The site on the arsenic resistance transcriptional regulator ArsR2, from Gammaproteobacteria, posed a problem of mixed chemistry. It was largely helical, with leucines and valine lying among histidine, asparagine, threonine and lysine. A binder had to cover the greasy patches while leaving the polar groups either partnered or open to water.

Target sequence: MDESLKLFKALADETRLQLILLLTHGPMCVCDLMSAIDESQPKVSRHLALLRDDNILVGERKGKWVYYELNPDLPENWTQILNIAANTHKDELLQKVSHLNTCETANPQRCN

Starting nanobody: EVQLVESGGGLVQAGGSLRLSCVASGIIIENGFLAWYRQPPGNERDWVATIGVFLTRYADSVKGRFTVSRDNAKNTLYLQMNSLEPEDTATYYCWDFSHRIWGQGTLVTVSS

Predicted starting complex, target first:
């Protein structure tokens, strides 16, 4: 019960849901995540920290940017729920990333 | 049972090409999140590429050289690797996100 509740509480926020579902597509830096969901860096970073503290995400600093990915040790029932959720919302998520502007001018190799 | 079996690895000279295959059984890979990872000798496993429900993403180090694809009729994931460099030497693993299953890996050695 407690493990499932942890996942559902994490997903019960539009910003955190979007961040998690984007990260099912592999590691992303903070700037790509900010651009995809059109939110400020403080807000995105706060939600990423909450997800990392709950062991849903793992983060790694590479240069000046932190890259996040889904914890590879997430339980199988969680990853199946996330797979279903991503398929359910794929059109909305695709629309968000189709407008993605990377930090090409500042750091094209890191935010692409 | 659910299995992922990689093949196609081998020895190749720098500048050469290889195509890796990952045959899935016990699951259907259509609408799933599948990834390639690689583990260079003596190093940690690194993300290479993910093919998801609406995006295909690549690590910066392989963009433009590697192409991931899937053949739903054969339930097979592919990694086409072109312009290979010695730094691409690694054991390559196929990963299924929703079932948390790794393949056994296929070794790629790129000689200079």
């Amino acid at each position: 019960m407690d493990e499932s509740l942890k996942l559902f509480k994490a997903l019960a926020d539009e910003t955190r849901l979007q961040l998690i579902l984007l990260l099912t597509h592999g590691p992303m830096c903070v700037c790509d995540l900010m651009s995809a969901i059109d939110e400020s860096q403080p807000k995105v970073s706060r939600h990423l920290a909450l997800l990392r503290d709950d062991n849903i995400l793992v983060g790694e600093r590479k240069g000046k940017w932190v890259y996040y990915e889904l914890n590879p040790d997430l339980p199988e029932n969680w990853t199946q729920i996330l797979n279903i959720a991503a398929n359910t919302h794929k059109d909305e998520l695709l629309q968000k990333v189709s407008h993605l502007n990377t930090c090409e001018t500042a750091n094209p190799q890191r935010c692409n | 049972e659910v299995q992922l079996v990689e093949s196609g690895g081998g020895l190749v000279q720098a500048g050469g090409s290889l195509r890796l295959s990952c045959v899935a059984s016990g699951i259907i890979i259509e609408n799933g999140f599948l990834a390639w990872y690689r583990q260079p000798p003596g190093n940690e496993r690194d993300w290479v590429a993910t093919i998801g429900v609406f995006l295909t993403r690549y690590a910066d180090s392989v963009k433009g050289r590697f192409t991931v694809s899937r053949d739903n009729a054969k339930n097979t994931l592919y990694l086409q690797m072109n312009s290979l460099e010695p730094e691409d030497t690694a054991t390559y693993y196929c990963w299924d996100f929703s079932h948390r299953i790794w393949g056994q890996g296929t070794l790629v050695t790129v000689s200079s």

All structures and binding outcomes described here came from a structure prediction model, and none was measured. Residues are numbered sequentially along each chain, without an antibody numbering scheme.

At the outset, the nanobody's CDR1 lay against the target's Thr24, His25 and the helix bearing Asn83. CDR2 reached from His25 to Leu93 and Val97, while CDR3 covered the region around Leu70 and Thr79. Each candidate was made from, and compared with, the best design so far, called the reference.

## Candidate 1: position 33

The first substitution was phenylalanine 33 to leucine, in CDR1. The ring had touched the target's Thr24, His25, Asn83 and Ala86. In silico, the variant's affinity improved greatly, and it became the reference.

Leu33 gave up Ala86 but kept the other contacts, and its backbone formed a hydrogen bond to Asn83. The binder's Asn31 also gained a backbone hydrogen bond to Asn83 and contact with Asn87. The smaller side chain probably let the loop settle closer to the helix.

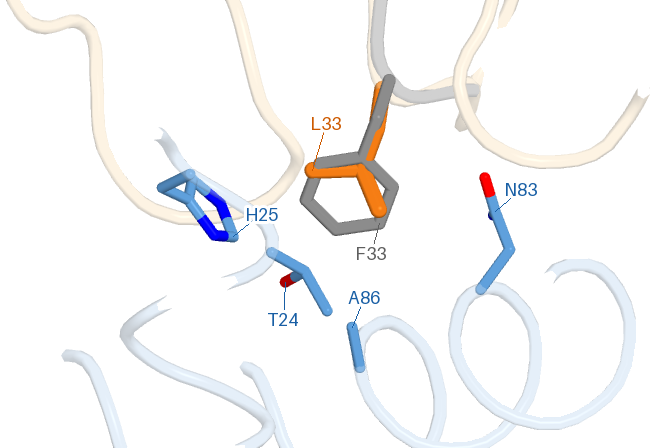
Phenylalanine 33 to leucine beside Thr24, His25, Asn83 and Ala86, with the old side chain gray, the new one orange and target residues blue. Each close-up shows one of several predicted models, with close polar atoms joined by dashes; only those that persist from model to model count as bonds in the text.

## Candidate 2: positions 50, 98 and 100

This candidate combined threonine 50 to proline, serine 98 to aspartate and arginine 100 to glutamate. Thr50 had touched the target's His25, and Ser98 had met Thr79, Gln80 and Asn83. Arg100 had hydrogen-bonded to the backbone of Pro72 and Leu74, beside Asp73 and Glu76.

Modeling suggested that the binder lost much of its affinity, and no reliable pose emerged. Two new carboxylates near an acidic patch may have been repelled, though proline could also have distorted CDR2.

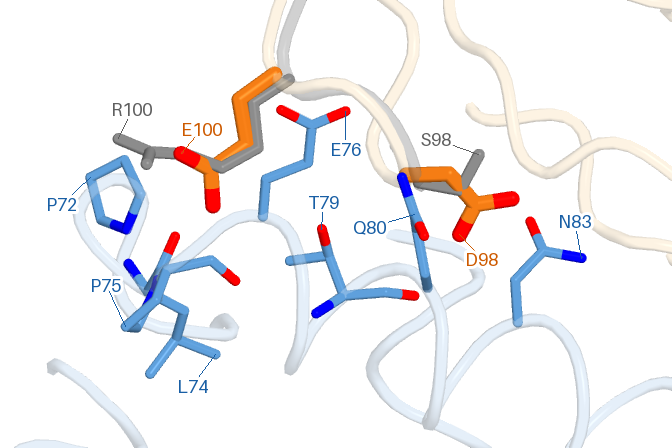
Arginine 100 to glutamate and serine 98 to aspartate, laid onto the earlier pose near target Leu74, Glu76, Thr79 and Asn83.

## Candidate 3: position 98

Serine 98 to alanine removed a hydroxyl from CDR3. The serine had rested against the target's Gln80 and Asn83, with a backbone hydrogen bond to Thr79. The substitution was predicted to weaken binding greatly.

The model could not place the binder with confidence. Alanine can make the same backbone bond, so the contacts did not explain this result.

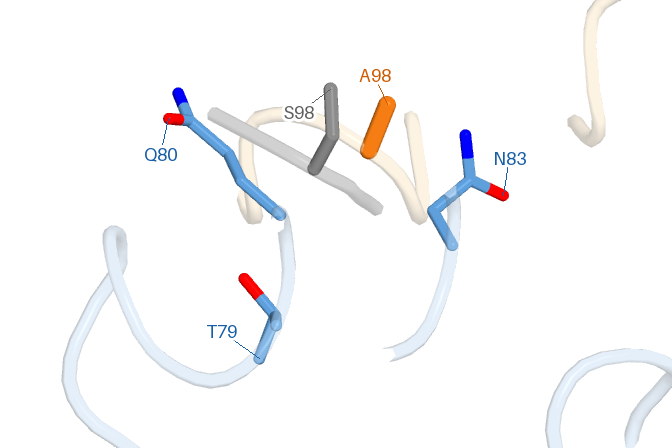
Serine 98 to alanine beside target Thr79, Gln80 and Asn83.

## Candidate 4: position 58

Tyrosine 58 to serine altered a CDR2 residue that had no consistent contact with the target. Computed affinity was on par with the reference, which was retained. Serine made no lasting contact either, suggesting that this side chain contributed little to the interface.

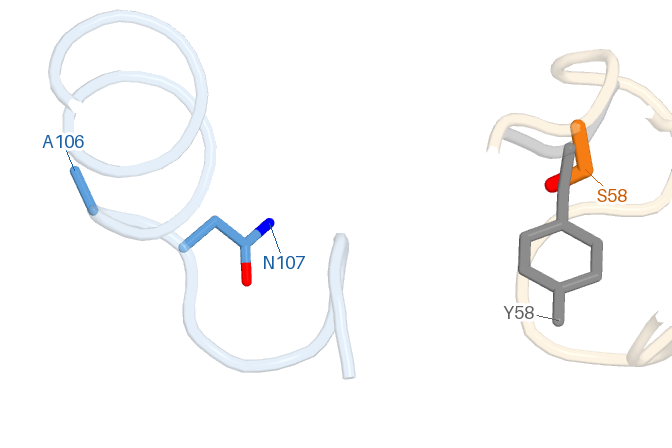
Tyrosine 58 to serine, shown with target Ala106 and Asn107.

## Candidate 5: positions 56, 97 and 100

Threonine 56 to serine accompanied phenylalanine 97 to leucine and arginine 100 to phenylalanine. Thr56 had no regular partner, Phe97 had lain against the target's Thr24, Leu70, Thr79 and Leu82, and Arg100 had bonded to Pro72 and Leu74.

In the model, the binder lost a great deal of affinity and had no dependable pose. Reduced hydrophobic coverage at 97 and loss of arginine's hydrogen-bond donors were both plausible causes, but could not be separated.

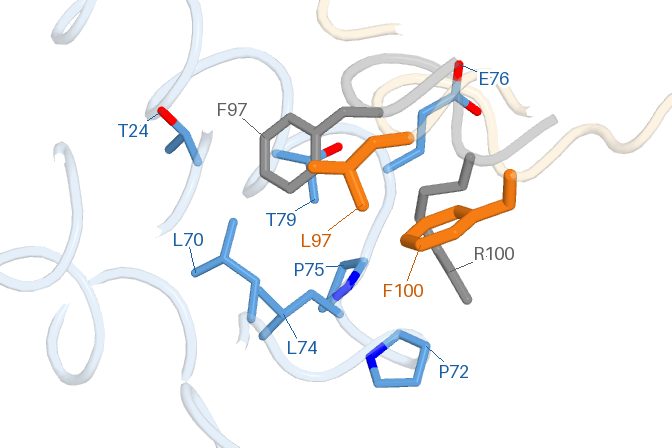
Arginine 100 to phenylalanine and phenylalanine 97 to leucine near target Thr24, Leu70, Pro72, Leu74 and Thr79.

## Candidate 6: positions 33, 53 and 55

Here the substitutions were leucine 33 to methionine, valine 53 to glutamate and leucine 55 to threonine. Leu33 had met the target's Thr24, His25 and Asn83. Val53 had touched Ala86 and Asn87, with a backbone bond to His25, and Leu55 had spanned His25 and Val97.

Together they weakened predicted binding severely, leaving the pose uncertain. Making two nonpolar CDR2 contacts polar may have been costly, although no single substitution could be blamed.

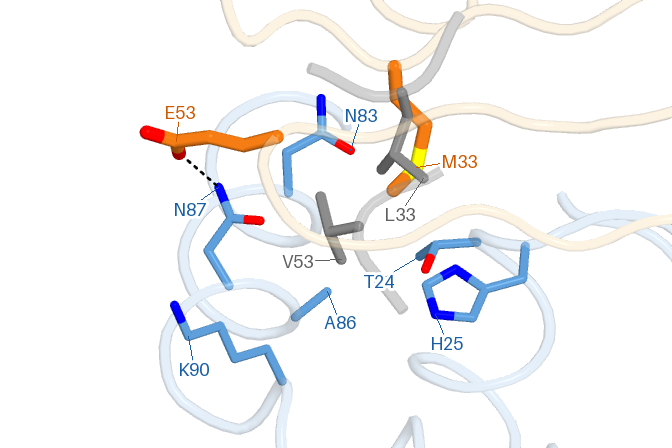
Leucine 33 to methionine and valine 53 to glutamate near target His25, Asn83, Ala86, Asn87 and Lys90.

## Candidate 7: positions 33, 97 and 98

This candidate joined leucine 33 to phenylalanine, phenylalanine 97 to leucine and serine 98 to alanine. All three residues had bonded through their backbones to the target helix, the first at Asn83 and the others at Thr79.

In silico, affinity fell far below the reference, with no convincing placement. Phenylalanine at 33 and alanine at 98 had each fared worse in single comparisons, so the effect of Leu97 remained unknown.

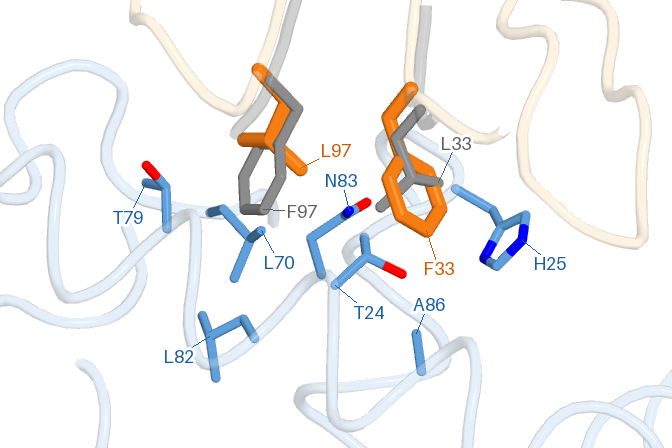
Phenylalanine 97 to leucine and leucine 33 to phenylalanine near target Thr24, His25, Leu70, Leu82 and Asn83.

## Candidate 8: position 50

Threonine 50 to tyrosine enlarged a CDR2 residue that had touched the target's His25. Modeling suggested a large loss of affinity, and the complex could not be reliably arranged. The space beside His25 was probably too tight for an aromatic ring.

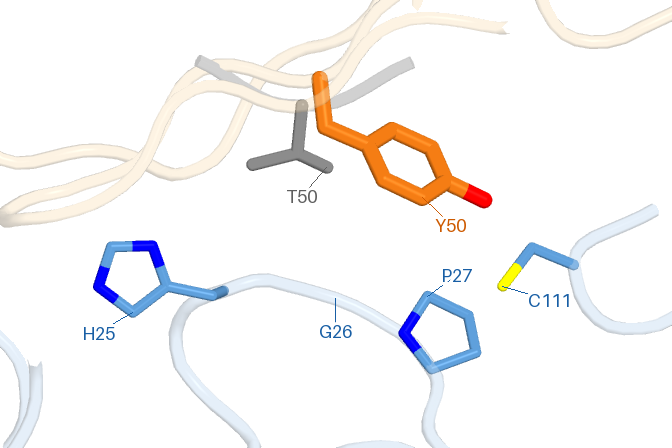
Threonine 50 to tyrosine near target His25, Gly26 and Pro27.

## Candidate 9: position 98

Serine 98 to tyrosine placed a ring where the serine had met the target's Thr79, Gln80 and Asn83. It was expected to weaken binding sharply, and no trustworthy pose resulted. Crowding against the helix was plausible, though size could not account for the earlier alanine result.

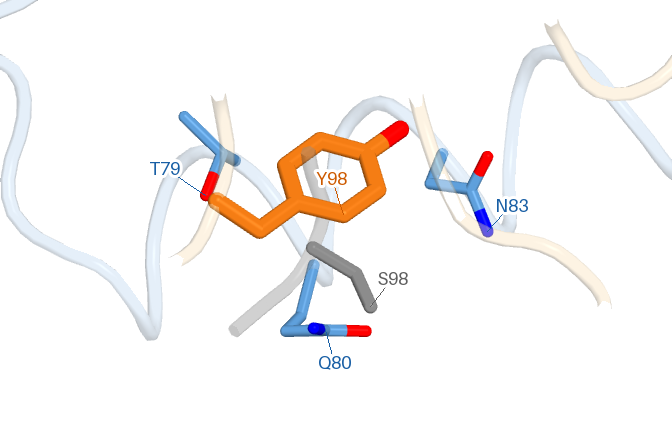
Serine 98 to tyrosine beside target Thr79, Gln80 and Asn83.

## Candidate 10: position 33

Leucine 33 to arginine introduced a charge where leucine had nestled among the target's Thr24, His25 and Asn83. Computed affinity declined steeply, and the binder's position was unresolved. A long, charged side chain presumably fitted poorly among neighbors that offered no acidic partner.

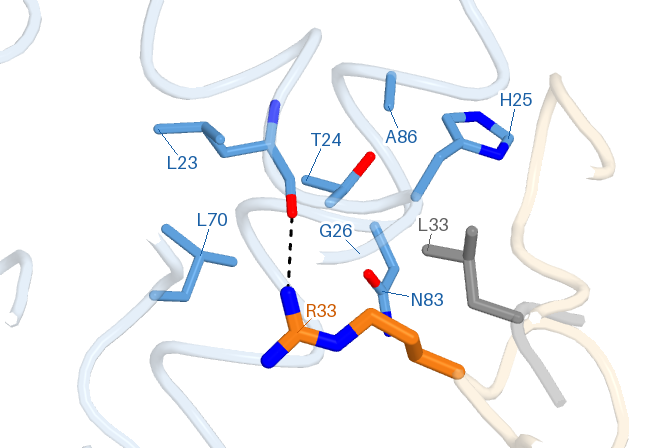
Leucine 33 to arginine near target Thr24, His25, Leu70 and Asn83.

## Candidate 11: position 97

Phenylalanine 97 to tryptophan enlarged the ring that had covered the target's Thr24, Leu70, Thr79 and Leu82. Modeling indicated that the binder lost affinity.

Trp97 kept those neighbors and added Asn83, but its backbone hydrogen bond to Thr79 disappeared. The binder's Leu33 lost its packing against Asn83, while Val53 reached Lys90. The indole may have propped the loop away from its preferred position.

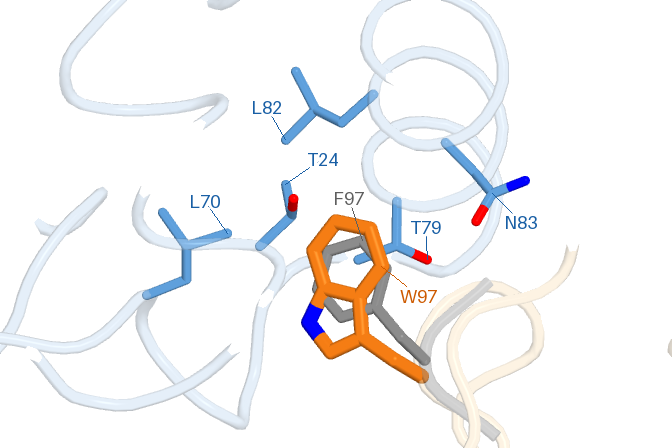
Phenylalanine 97 to tryptophan among target Thr24, Leu70, Thr79, Leu82 and Asn83.

## Candidate 12: position 97

Phenylalanine 97 to arginine replaced the same ring, next to the target's Leu70 and Leu82, with a flexible cation. Predicted binding weakened greatly, and no clear pose was found. Burying charge against leucines was the likely penalty. With the tryptophan result, this suggested a need for a nonpolar group of limited size.

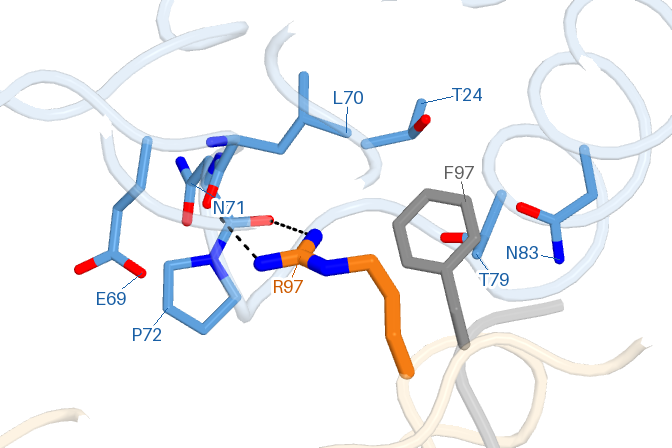
Phenylalanine 97 to arginine near target Thr24, Leu70, Pro72 and Thr79.

## Candidate 13: position 98

Serine 98 to asparagine put an amide at the contact with the target's Thr79, Gln80 and Asn83. In silico, affinity dropped far below the reference.

Asn98 kept the Thr79 bond and Asn83 contact but lost Gln80. In CDR1, Asn31 let go of the target's Asn87, and Leu33 lost its hydrogen bond to Asn83. The binder's Val53 gained Lys90, but its Glu44 approached the like-charged target Glu60. A modest enlargement appeared to have shifted the whole binder.

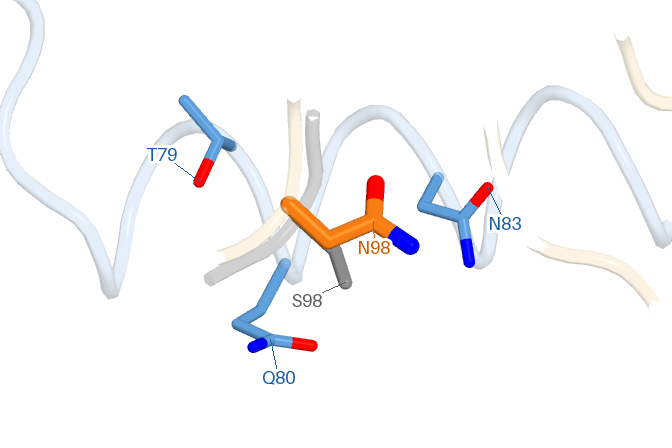
Serine 98 to asparagine beside target Thr79, Gln80 and Asn83.

## Candidate 14: position 54

Phenylalanine 54 to methionine altered a CDR2 residue that had sat among the target's Leu22, His25, Lys90, Leu93 and Leu94, with a backbone bond to His25. The modeled binder lost much of its affinity and lacked a settled pose. Methionine is hydrophobic, but its flexible chain probably filled this pocket less well than a flat ring.

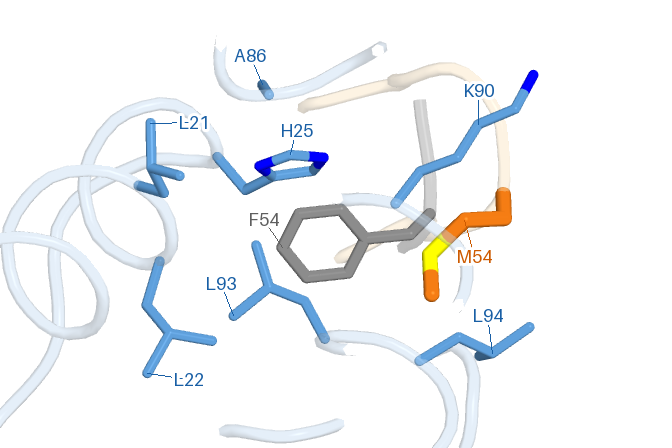
Phenylalanine 54 to methionine, laid onto the earlier pose among target Leu22, His25, Lys90, Leu93 and Leu94.

## Candidate 15: position 53

Valine 53 to proline changed the CDR2 residue that had touched the target's Ala86 and Asn87 and bonded through its backbone to His25. The substitution was predicted to strengthen binding, and this candidate became the reference.

Pro53 kept Ala86 and Asn87 and added Lys90. The binder's Phe54 gained Leu21 and Ala86, while Asn31 traded its Asn83 bond and Asn87 packing for a hydrogen bond to Lys90. Positions 53 and 54 both lost their backbone bonds to His25. Proline may have compensated by holding the loop in a shape that seated Phe54 more deeply.

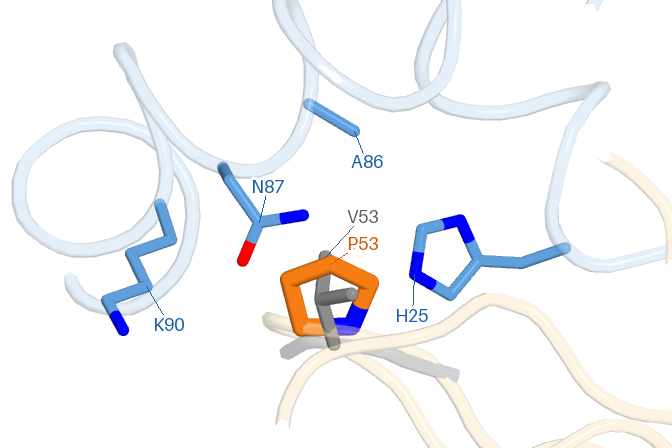
Valine 53 to proline near target His25, Ala86, Asn87 and Lys90.

## Candidate 16: position 54

Phenylalanine 54 to tryptophan enlarged the ring now enclosed by the target's Leu21, Leu22, His25, Ala86, Lys90, Leu93 and Leu94. Computed affinity declined heavily, and no credible pose remained. Taken with methionine, this suggested a pocket selective for shape as well as hydrophobicity.

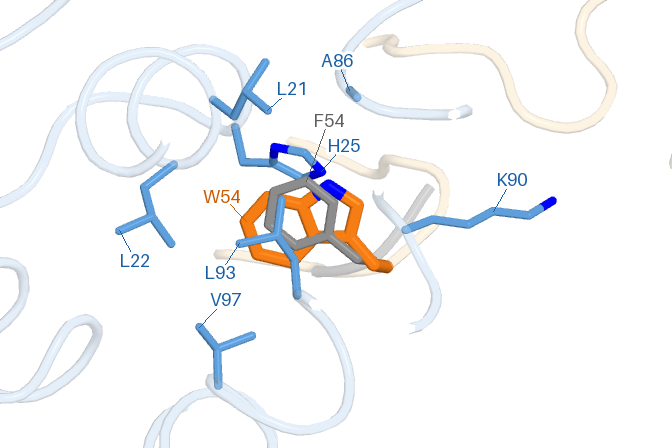
Phenylalanine 54 to tryptophan, laid onto the earlier pose among target Leu21, Leu22, His25, Lys90 and Leu93.

## Candidate 17: positions 32, 33 and 98

This candidate combined glycine 32 to leucine, leucine 33 to isoleucine and serine 98 to alanine. Gly32 had only grazed the target's Asn83. Leu33 had met Thr24, His25 and Asn83, and Ser98 had met Thr79, Gln80 and Asn83. Modeling suggested that the binder gained affinity, and all three substitutions were carried forward.

Each position kept its contacts. The binder's Asn31 released Lys90 and recovered its Asn83 bond and Asn87 packing, perhaps because CDR1 had been reshaped. No substitution could be credited individually. Alanine at 98 had been predicted to be very harmful alone, so its effect apparently depended on the surrounding sequence.

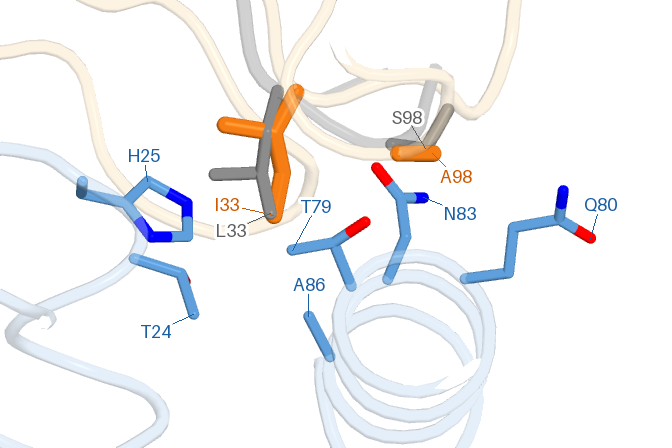
Leucine 33 to isoleucine and serine 98 to alanine near target Thr24, His25, Thr79, Gln80 and Asn83.

## The resulting design

Candidate 17 was the best overall, carrying Leu32, Ile33, Pro53 and Ala98. Its interface was confidently modeled, and its predicted binding was far stronger than that of the starting nanobody.

Final sequence: EVQLVESGGGLVQAGGSLRLSCVASGIIIENLILAWYRQPPGNERDWVATIGPFLTRYADSVKGRFTVSRDNAKNTLYLQMNSLEPEDTATYYCWDFAHRIWGQGTLVTVSS

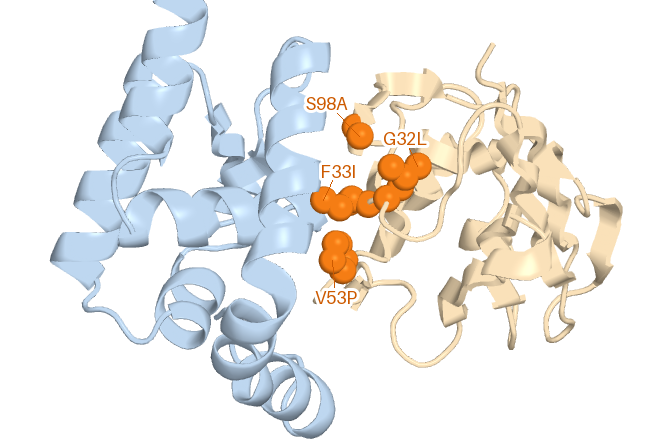
The final complex, with the target pale blue, the binder pale orange and side chains that differ from the start as orange spheres.

## What the predictions favored

The predictions favored two phenylalanine anchors on the binder: Phe54 in the target's leucine-rich pocket beside His25, and Phe97 against Leu70 and Leu82. They also preferred a branched aliphatic residue at 33, proline at 53 and a small residue at 98, either serine or, in the final context, alanine. Backbone hydrogen bonds from binder positions 31, 33, 97 and 98 tied the loops to the target's Thr79, Asn83 and Asn87.

Thr50 was preferred to tyrosine beside the target's His25. Leu55 and Arg100 were changed only in combinations, so their individual importance stayed uncertain. The binder's Trp47, Arg57 and Lys63, the last forming a salt bridge with target Glu104 in the final model, were never tested.

The changes to avoid were larger rings at either anchor, methionine at 54, arginine at 33 or 97, and added bulk at 50 or 98. Overall, the models favored closely fitted nonpolar side chains that left the binder's backbone within reach of the target's polar groups.